# Reading a Helical Interface, One Mutation at a Time

The target is a tetratricopeptide repeat protein from Paracrocinitomix mangrovi, possibly only one domain of it.

Target sequence: MISICESLVDKIENSKNPNLAVVSFADSLFTKRNYCLSYRIYSGCKQDAHVTSRINDIDKMVIHCDSDEEQYFAIIQTAEKYVKEGNHEKALLLFQRALAINPNDPYPKKRITDLGG

Starting binder, a 65-residue minibinder: MKVFKKVLRLLLPEFKKEMEEAMKKGASKKEIIKVFDKFLSKIFTVIEAKEKGENLKEVYKKLKN

Folding the sequences together gives this model.
């Protein structure tokens, strides 16, 4: 989550067209199959034919973002608790599970690298 | 350095602090999503303000409240 938001700001701040930059960022998340996060970003964009089409595409997928995100965030919270307790082995296993839920999410990948996995 | 770039960069530390605190205290999924949505709302507010030619420093001051 944090590194994704850092990347979003980097893309926007250097863009000649910030509205287009945000849409392009959501498009890259869509391509990586991070549909729930891209949906939240698309929903805040200026609505045009492209953004509306992407929102409709995600709606048609019948994705239960609340259930998937609930599992993902619960796993992340537990993993960070293990890091705080010094149990890096269990933290690594949980970050790997989070990555399996959202394979294109850079946050669990970063934490796995941070912890030596 | 453009004011737009500076305001966007000022939003990041605030968001990172809120998100790290929420994760450390074991905040619910809904609370974590709320922190993210609040950040997105601020980003979109600054983008809209830039497009309208508004004073971005004043917009940022309002967002801190």
């Amino acid at each position: 989550m944090i590194s994704i938001c850092e990347s979003l700001v980097d893309k926007i701040e250097n863009s000649k067209n910030p509205n287009l930059a945000v849409v392009s960022f959501a498009d890259s998340l869509f391509t990586k199959r991070n549909y729930c996060l891209s949906y939240r970003i698309y929903s805040g964009c200026k609505q045009d034919a492209h953004v509306t089409s992407r929102i409709n595409d995600i709606d048609k997928m019948v994705i239960h973002c609340d259930s998937d995100e609930e599992q993902y965030f619960a796993i992340i919270q537990t993993a960070e608790k293990y890091v705080k307790e010094g149990n890096h082995e269990k933290a690594l296993l949980l970050f790997q599970r989070a990555l399996a839920i959202n394979p294109n999410d850079p946050y669990p990948k970063k934490r796995i690298t941070d912890l030596g996995g | 350095m453009k004011v737009f770039k500076k305001v966007l960069r000022l939003l990041l530390p605030e968001f990172k602090k809120e998100m790290e605190e929420a994760m450390k205290k074991g905040a619910s999924k809904k609370e974590i999503i709320k922190v993210f949505d609040k950040f997105l709302s601020k980003i979109f507010t600054v983008i809209e303000a830039k497009e309208k030619g508004e004073n971005l420093k004043e917009v940022y001051k309002k967002l801190k409240n």

Nothing here was tested at the bench: the structures, and every effect on binding, are a model's predictions.

## Along helix 2 of the binder

Is the Leu40Asp and Ile43Asp variant a weaker or stronger partner for the target?

Result: Weaker, it appears, and by a large predicted margin, so the parent stays the starting design. In the parent, Leu40 lies against the target's Arg40 and Ile41, while Ile43 only grazes the target's Val9 and Ile12. With both aspartates in place, the model no longer settles on a dependable arrangement, so there are no new contacts to compare. A likely reason is that two negative charges replace nonpolar side chains beside a largely nonpolar patch. The two mutations came together, so their shares can't be separated.

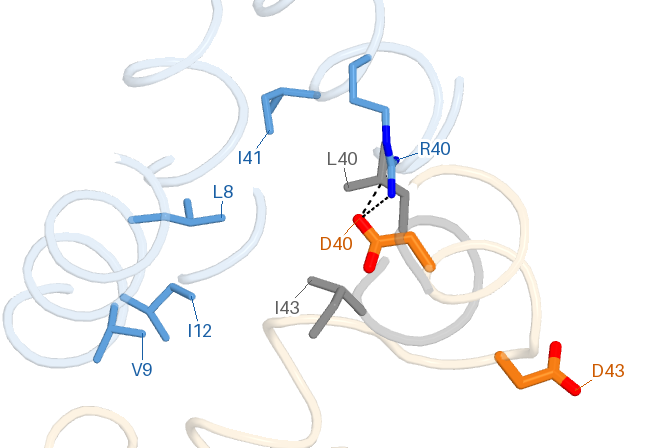
Close-up of Leu40Asp and Ile43Asp, with the old side chains in gray, the new ones in orange, and the target's Leu8, Val9, Ile12, Arg40 and Ile41 in blue. Dashes in these pictures mark polar contacts in a single prediction; only those that persist from model to model count as bonds in the text.

Would the Ile32Lys variant be preferred over the parent for engaging the target?

Result: Yes, it is predicted to bind better, and this candidate becomes the new parent. Yet position 32, also on helix 2, has no steady contact with the target either before or after the mutation. The changes appear elsewhere: the binder's Leu12 now also touches the target's Cys5, and the binder's Lys29 forms a salt bridge with the target's Glu70. Whether these shifts account for the gain is unclear, since the mutated residue itself offers no direct explanation.

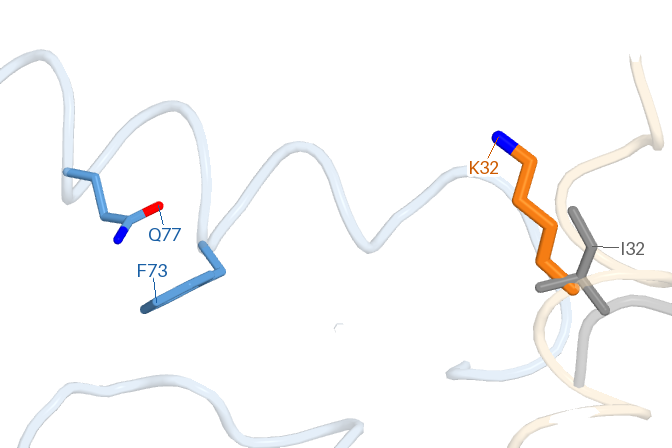
Close-up of Ile32Lys, with the target's Phe73 and Gln77.

Say we engineered Ile47Lys into the binder, near the far end of helix 2. Gain, loss, or no real change in binding?

Result: Loss, and a large one by prediction; the parent is kept. Ile47 rests on the target's Ile12 and Pro18. Lys47 keeps Pro18, gives up Ile12, and picks up the target's Asn19 through both packing and a hydrogen bond. Elsewhere, the binder's Arg9 gains a salt bridge with the target's Asp10, but Ile33 loses the target's Arg40 and Glu51 loses its salt bridge with the target's Lys46. The new polar contacts evidently don't compensate, probably because a charged side chain suits this nonpolar spot poorly.

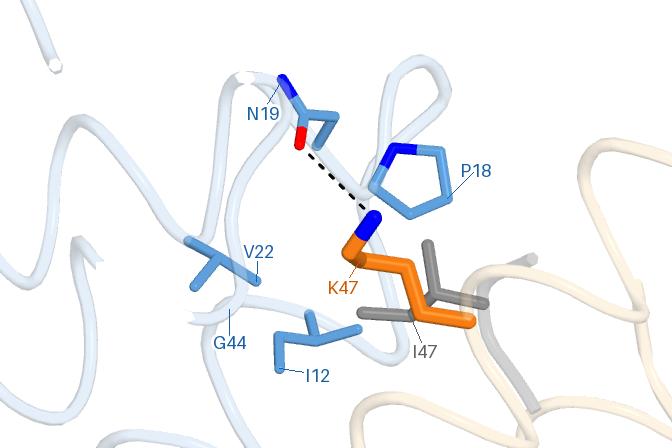
Close-up of Ile47Lys, with the target's Ile12, Pro18, Asn19, Val22 and Gly44.

## The start of helix 1

Is the Lys5Gln variant a weaker or stronger partner for the target?

Result: Apparently neither; the predicted binding is about the same, and the parent stays. Lys5 sits near the start of helix 1 and packs against the target's Glu13. Gln5 still packs there, and its side chain adds a hydrogen bond to the backbone of that same Glu13. The positive charge near an acidic residue is gone, but the new hydrogen bond may make up for it.

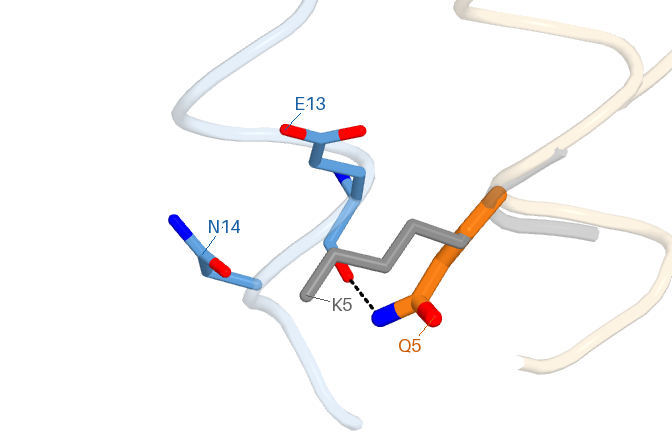
Close-up of Lys5Gln, with the target's Glu13 and Asn14.

## Helix 2 around the target's Arg40

Would the Asp37Tyr and Ile43Phe variant be preferred over the parent for engaging the target?

Result: No; the parent is predicted to bind far better, and it remains in place. Asp37 makes a salt bridge with the target's Arg40, whereas Tyr37 only packs on it. Phe43 fills out a position that barely met the target before, now reaching its Leu8, Ile12 and Val22. Meanwhile the binder's Ile33, Phe36 and Leu40 all lose their contact with Arg40, and Ile33 moves to the target's Glu70. Losing the charge pairing with Arg40 is one plausible cause, but the larger residue at 43 could equally be at fault.

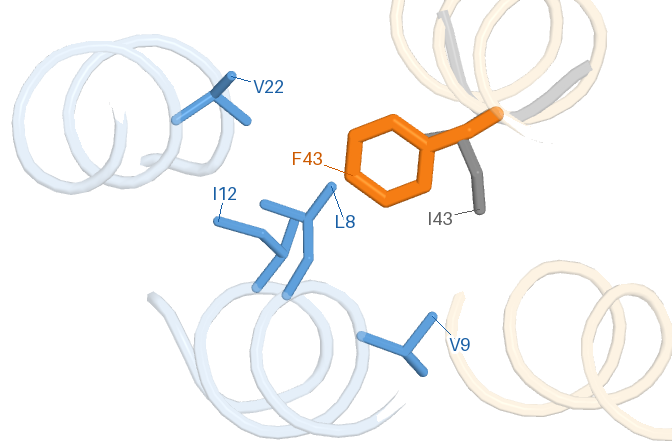
Close-up of Ile43Phe, the old binder laid onto the new pose, with the target's Leu8, Val9, Ile12 and Val22.

Say we engineered Phe36Leu and Phe44Tyr into the binder. Gain, loss, or no real change in binding?

Result: Loss, according to the model, and the parent carries on. Phe36 touches the target's Met1, Cys5, Leu37 and Arg40; Leu36 holds only Met1 and Leu37. Tyr44 keeps the target's Ile41, Gly44 and Cys45 and adds a side-chain hydrogen bond to the backbone of Ile41, but it no longer touches Val22. The binder's Arg9 gains a salt bridge with the target's Asp10, while Leu12 loses Cys5. The smaller side chain at 36 covers less of the target, which may contribute, though the pair can't be untangled.

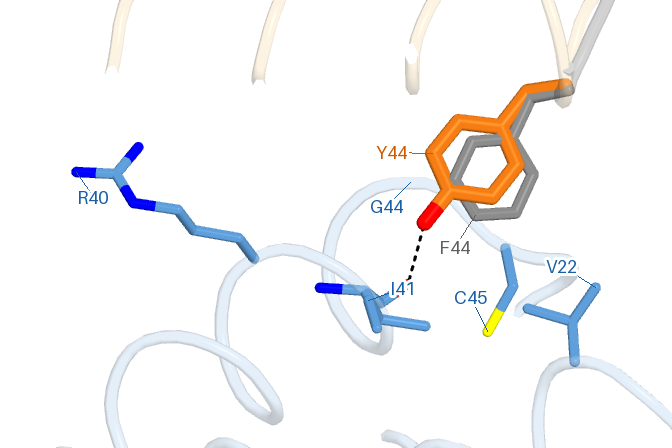
Close-up of Phe44Tyr, with the target's Val22, Arg40, Ile41, Gly44 and Cys45.

Is the Ile33Val variant a weaker or stronger partner for the target?

Result: Apparently neither, so the parent is unchanged. Ile33, early in helix 2, packs on the target's Arg40, and Val33 does the same. The two side chains are both nonpolar and close in size, which fits a prediction of little difference.

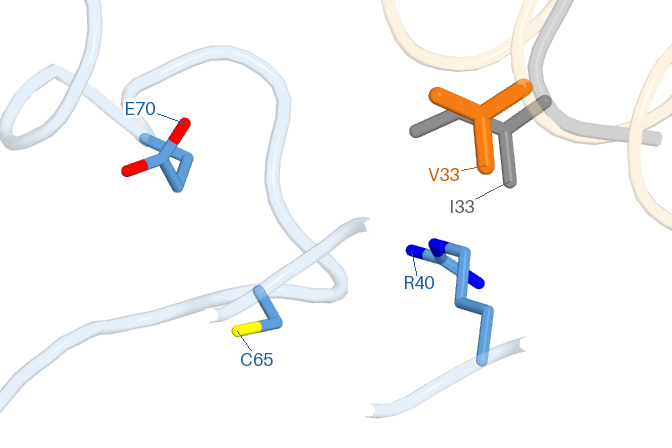
Close-up of Ile33Val, with the target's Arg40, Cys65 and Glu70.

Would the Ile33Met variant be preferred over the parent for engaging the target?

Result: No; neither is predicted to bind better, and the parent stays. Met33 keeps the target's Arg40 and extends to its Met1 and Leu37 as well. The longer nonpolar side chain therefore wins more contacts without a predicted benefit. The contacts alone don't say why.

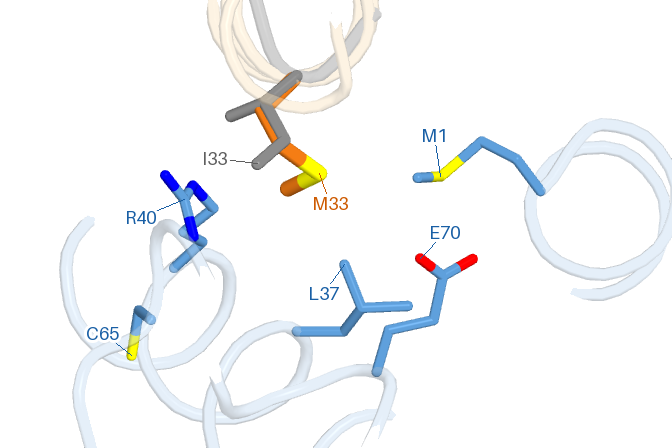
Close-up of Ile33Met, with the target's Met1, Leu37, Arg40, Cys65 and Glu70.

## Where both helices meet the target

Say we engineered Leu12Phe and Phe44Glu into the binder. Gain, loss, or no real change in binding?

Result: Loss, and a large one in the model's view; the parent is retained. On helix 1, Phe12 keeps all of Leu12's contacts, the target's Cys5, Glu6 and Val9, and adds Ile2. On helix 2, Glu44 is left with Gly44 alone, having lost the target's Val22, Ile41 and Cys45. Two salt bridges also vanish: the binder's Lys16 with the target's Glu6, and the binder's Glu51 with the target's Lys46. A negative charge in the nonpolar setting of position 44 is the likelier problem, but Leu12Phe isn't cleared by this candidate.

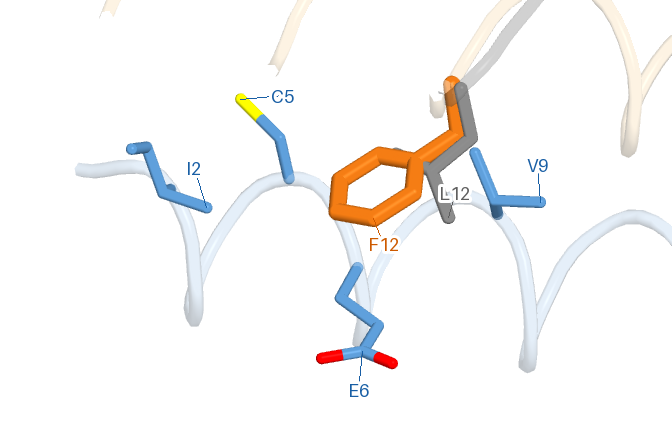
Close-up of Leu12Phe, with the target's Ile2, Cys5, Glu6 and Val9.

Is the Glu20His and Ile33Asn variant a weaker or stronger partner for the target?

Result: Stronger, it appears, and this candidate becomes the new parent. Glu20, toward the end of helix 1, barely meets the target's Ile2, while His20 packs on it properly. Asn33 still packs on the target's Arg40, and its side chain now hydrogen-bonds to the backbone of Cys65 and to Asp66. The binder's Lys29 loses its salt bridge with the target's Glu70. The polar side chain at 33 probably helps by meeting polar partners that isoleucine could not, but His20 may share in the predicted gain.

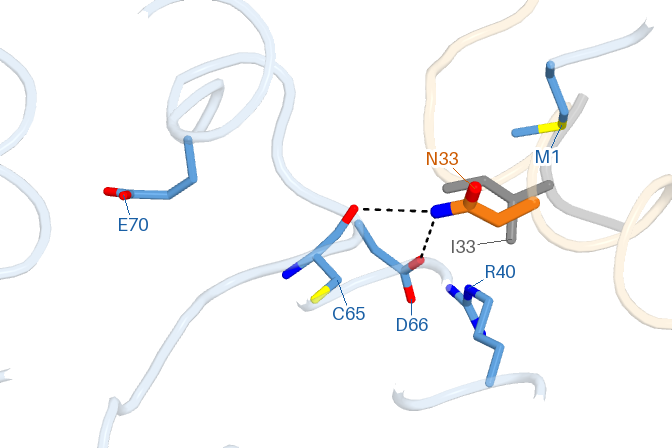
Close-up of Ile33Asn, with the target's Met1, Arg40, Cys65, Asp66 and Glu70.

## Helix 2 from Lys29 to Phe44

Would the Ser41Ala variant be preferred over the parent for engaging the target?

Result: No; neither is predicted to bind better, and the parent stays. Position 41 has no steady contact with the target as serine or as alanine. A small change away from the interface would be expected to matter little.

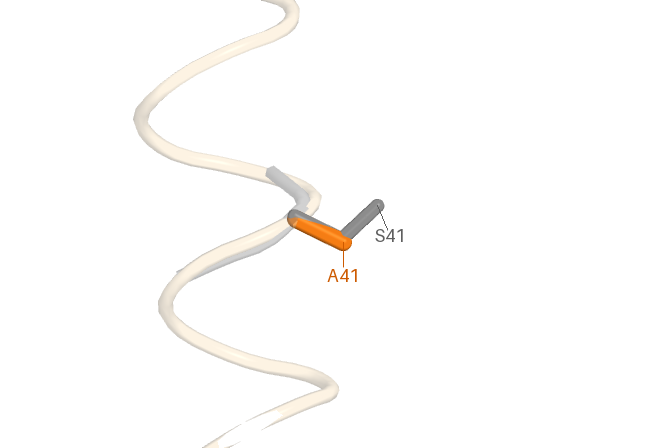
Close-up of Ser41Ala, with no target residue close enough to be drawn.

Say we engineered Lys29Met into the binder. Gain, loss, or no real change in binding?

Result: No real change is predicted, and the parent is kept. Lys29, at the start of helix 2, packs on the target's Asp66, Ser67 and Asp68, and its backbone hydrogen-bonds to Asp68. Met29 keeps Asp66, swaps the other two packing contacts for Gln71, and retains the backbone hydrogen bond. That bond doesn't depend on the side chain, which may help explain why losing the positive charge costs so little.

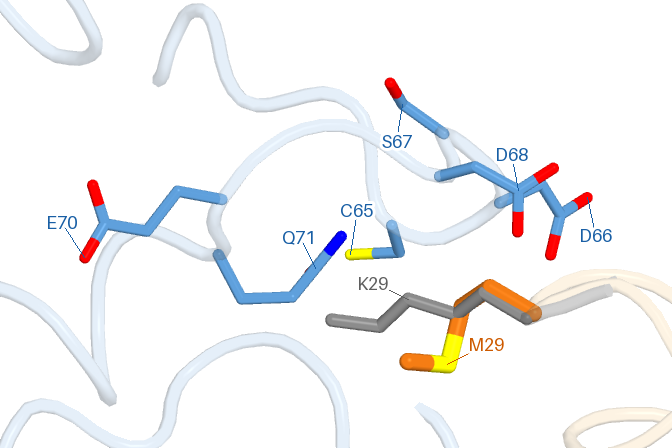
Close-up of Lys29Met, with the target's Cys65, Asp66, Ser67, Asp68, Glu70 and Gln71.

Is the variant that pairs Lys29Met with Phe44Leu a weaker or stronger partner for the target?

Result: Apparently neither, so the parent holds. Met29 makes the same contacts as in the previous candidate. Leu44 keeps the target's Val22 and Gly44 but gives up Ile41 and Cys45, and the binder's Asp37 and Leu40 stop packing on the target's Arg40. Despite these losses the predicted binding holds, perhaps because leucine is still nonpolar.

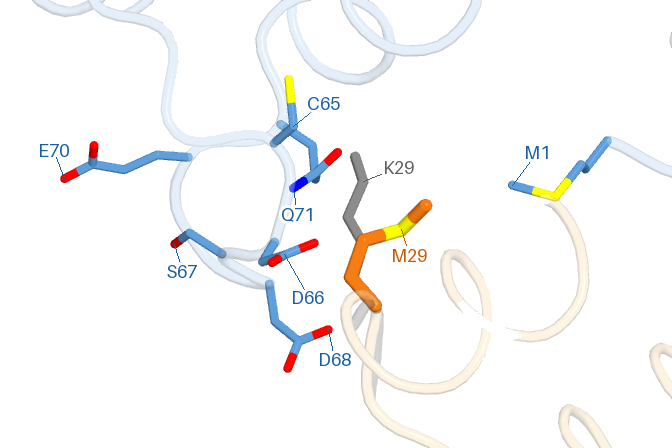
Close-up of Lys29Met in this paired candidate, with the target's Met1, Cys65, Asp66, Ser67, Asp68, Glu70 and Gln71.

## Helix 1 and helix 2 revisited

Would the Arg9Gln and Met23Asp variant be preferred over the parent for engaging the target?

Result: No; neither is predicted to bind better, and the parent remains. Arg9, on helix 1, forms salt bridges with the target's Asp10 and Glu13 and packs on Glu13. Gln9 loses both salt bridges but still packs on Glu13 and hydrogen-bonds to it. Position 23 has no steady target contact with either residue. The remaining polar contact may be enough to hold this spot.

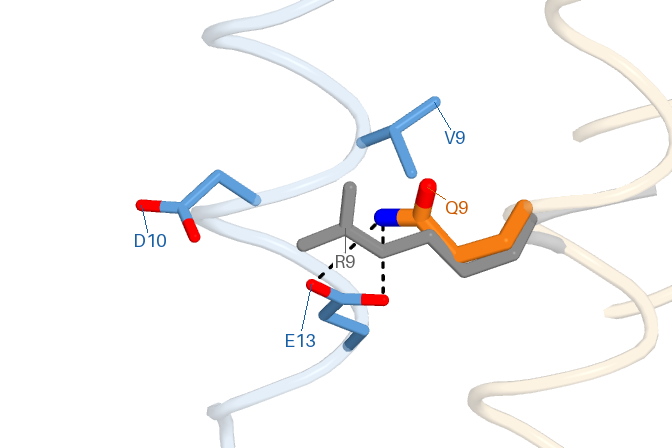
Close-up of Arg9Gln, with the target's Val9, Asp10 and Glu13.

Say we engineered Leu12Lys and Asn33Trp into the binder. Gain, loss, or no real change in binding?

Result: Loss, the model suggests, and the parent stays. Lys12 gives up the target's Cys5, keeps Glu6 and Val9, and gains a salt bridge with Asp10. Trp33 packs on the target's Met1, Leu37 and Arg40 but loses both hydrogen bonds, to the Cys65 backbone and to Asp66. The binder's Lys29 also loses its packing on Asp66 and its backbone hydrogen bond to Asp68. The lost polar contacts around position 33 may weigh most, but Lys12 can't be ruled out.

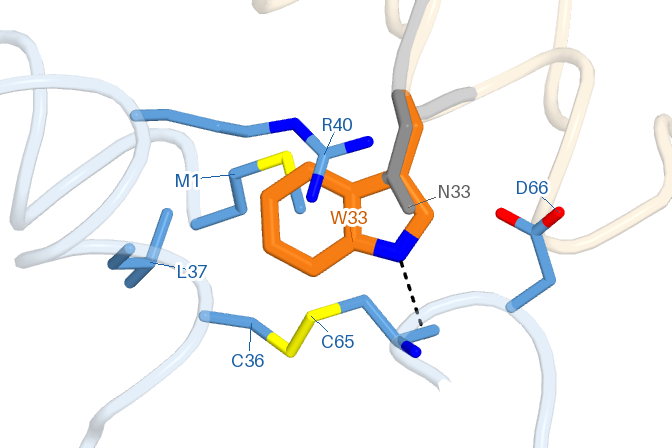
Close-up of Asn33Trp, with the target's Met1, Cys36, Leu37, Arg40, Cys65 and Asp66.

Is the Leu40Ile and Glu48Asp variant a weaker or stronger partner for the target?

Result: Apparently neither, and the parent is unchanged. Ile40 only skims the target's Leu8, Arg40 and Ile41, where Leu40 packed firmly on the last two. The binder's Asp37 stops packing on Arg40, and its Phe44 loses Ile41. Position 48 has no steady target contact before or after. Isoleucine is as nonpolar as leucine and similar in size, which may be why the looser fit costs little.

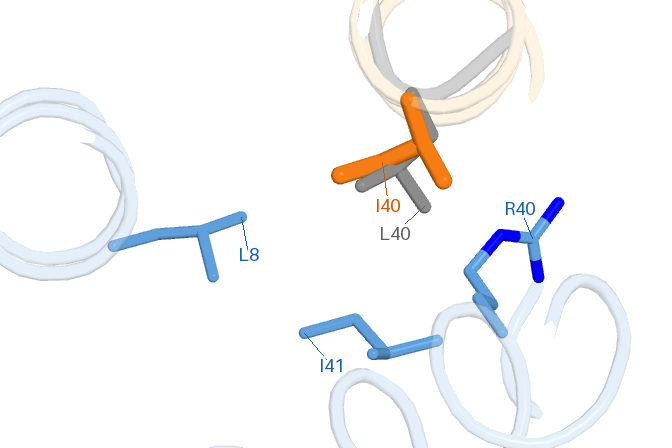
Close-up of Leu40Ile, with the target's Leu8, Arg40 and Ile41.

## Helix 3

Would the Lys57Met variant be preferred over the parent for engaging the target?

Result: No; neither is predicted to bind better, and the parent stands. Neither Lys57 nor Met57 has a steady contact with the target, in keeping with the flat outcome.

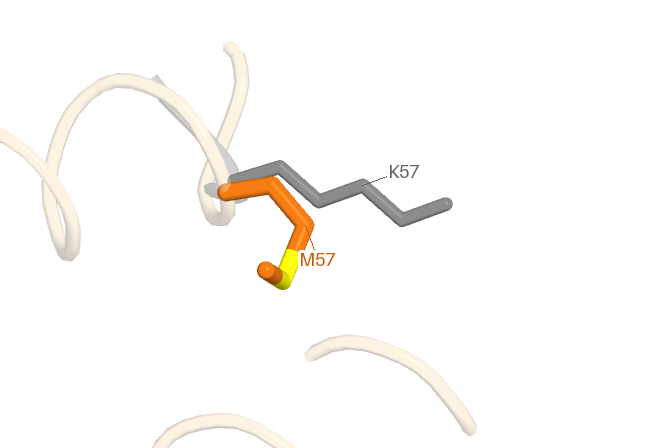
Close-up of Lys57Met, with no target residue close enough to be drawn.

## The overall best

The best design is the parent that carries Ile32Lys, Glu20His and Ile33Asn. It is predicted to bind far better than the starting design.

Final sequence: MKVFKKVLRLLLPEFKKEMHEAMKKGASKKEKNKVFDKFLSKIFTVIEAKEKGENLKEVYKKLKN

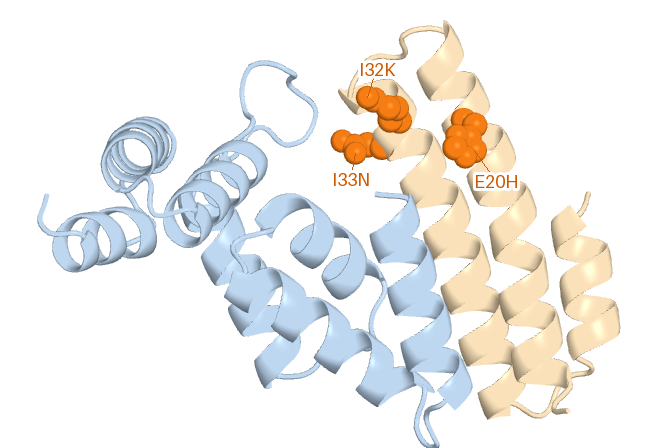
The whole final complex, target in pale blue and binder in pale orange, with the side chains that differ from the start as orange spheres.

## What this target wants from a binder

The predictions favor a nonpolar stripe along helix 2. Position 47 gives the clearest evidence: Ile47 faces the target's Ile12 and Pro18, and lysine there, tested alone, is costly. Position 40 accepts isoleucine for leucine, and 44 accepts leucine for phenylalanine, while candidates with an acid at either position fare far worse, though always with a second mutation present. Phe36 is best left alone, with the same caution.

Near the target's Arg40, Asp37 looks worth keeping for its salt bridge. Position 33 tolerates valine or methionine, but the favored choice is asparagine, small and polar enough to meet Cys65 and Asp66. Its gain arrived with His20, and tryptophan's loss with Lys12, so this lesson is likely rather than proven.

On helix 1, Leu12 touches Cys5, Glu6 and Val9 and has no replacement that did well, though each was tried in company. Positions 5 and 9 accept glutamine, so a polar side chain that still reaches Glu13 seems sufficient. Position 29 accepts methionine.

Contacts don't settle everything. Ile32Lys helps without touching the target steadily, and Met33 gains contacts without gaining predicted strength. What to avoid, above all, is putting charge into the nonpolar stripe.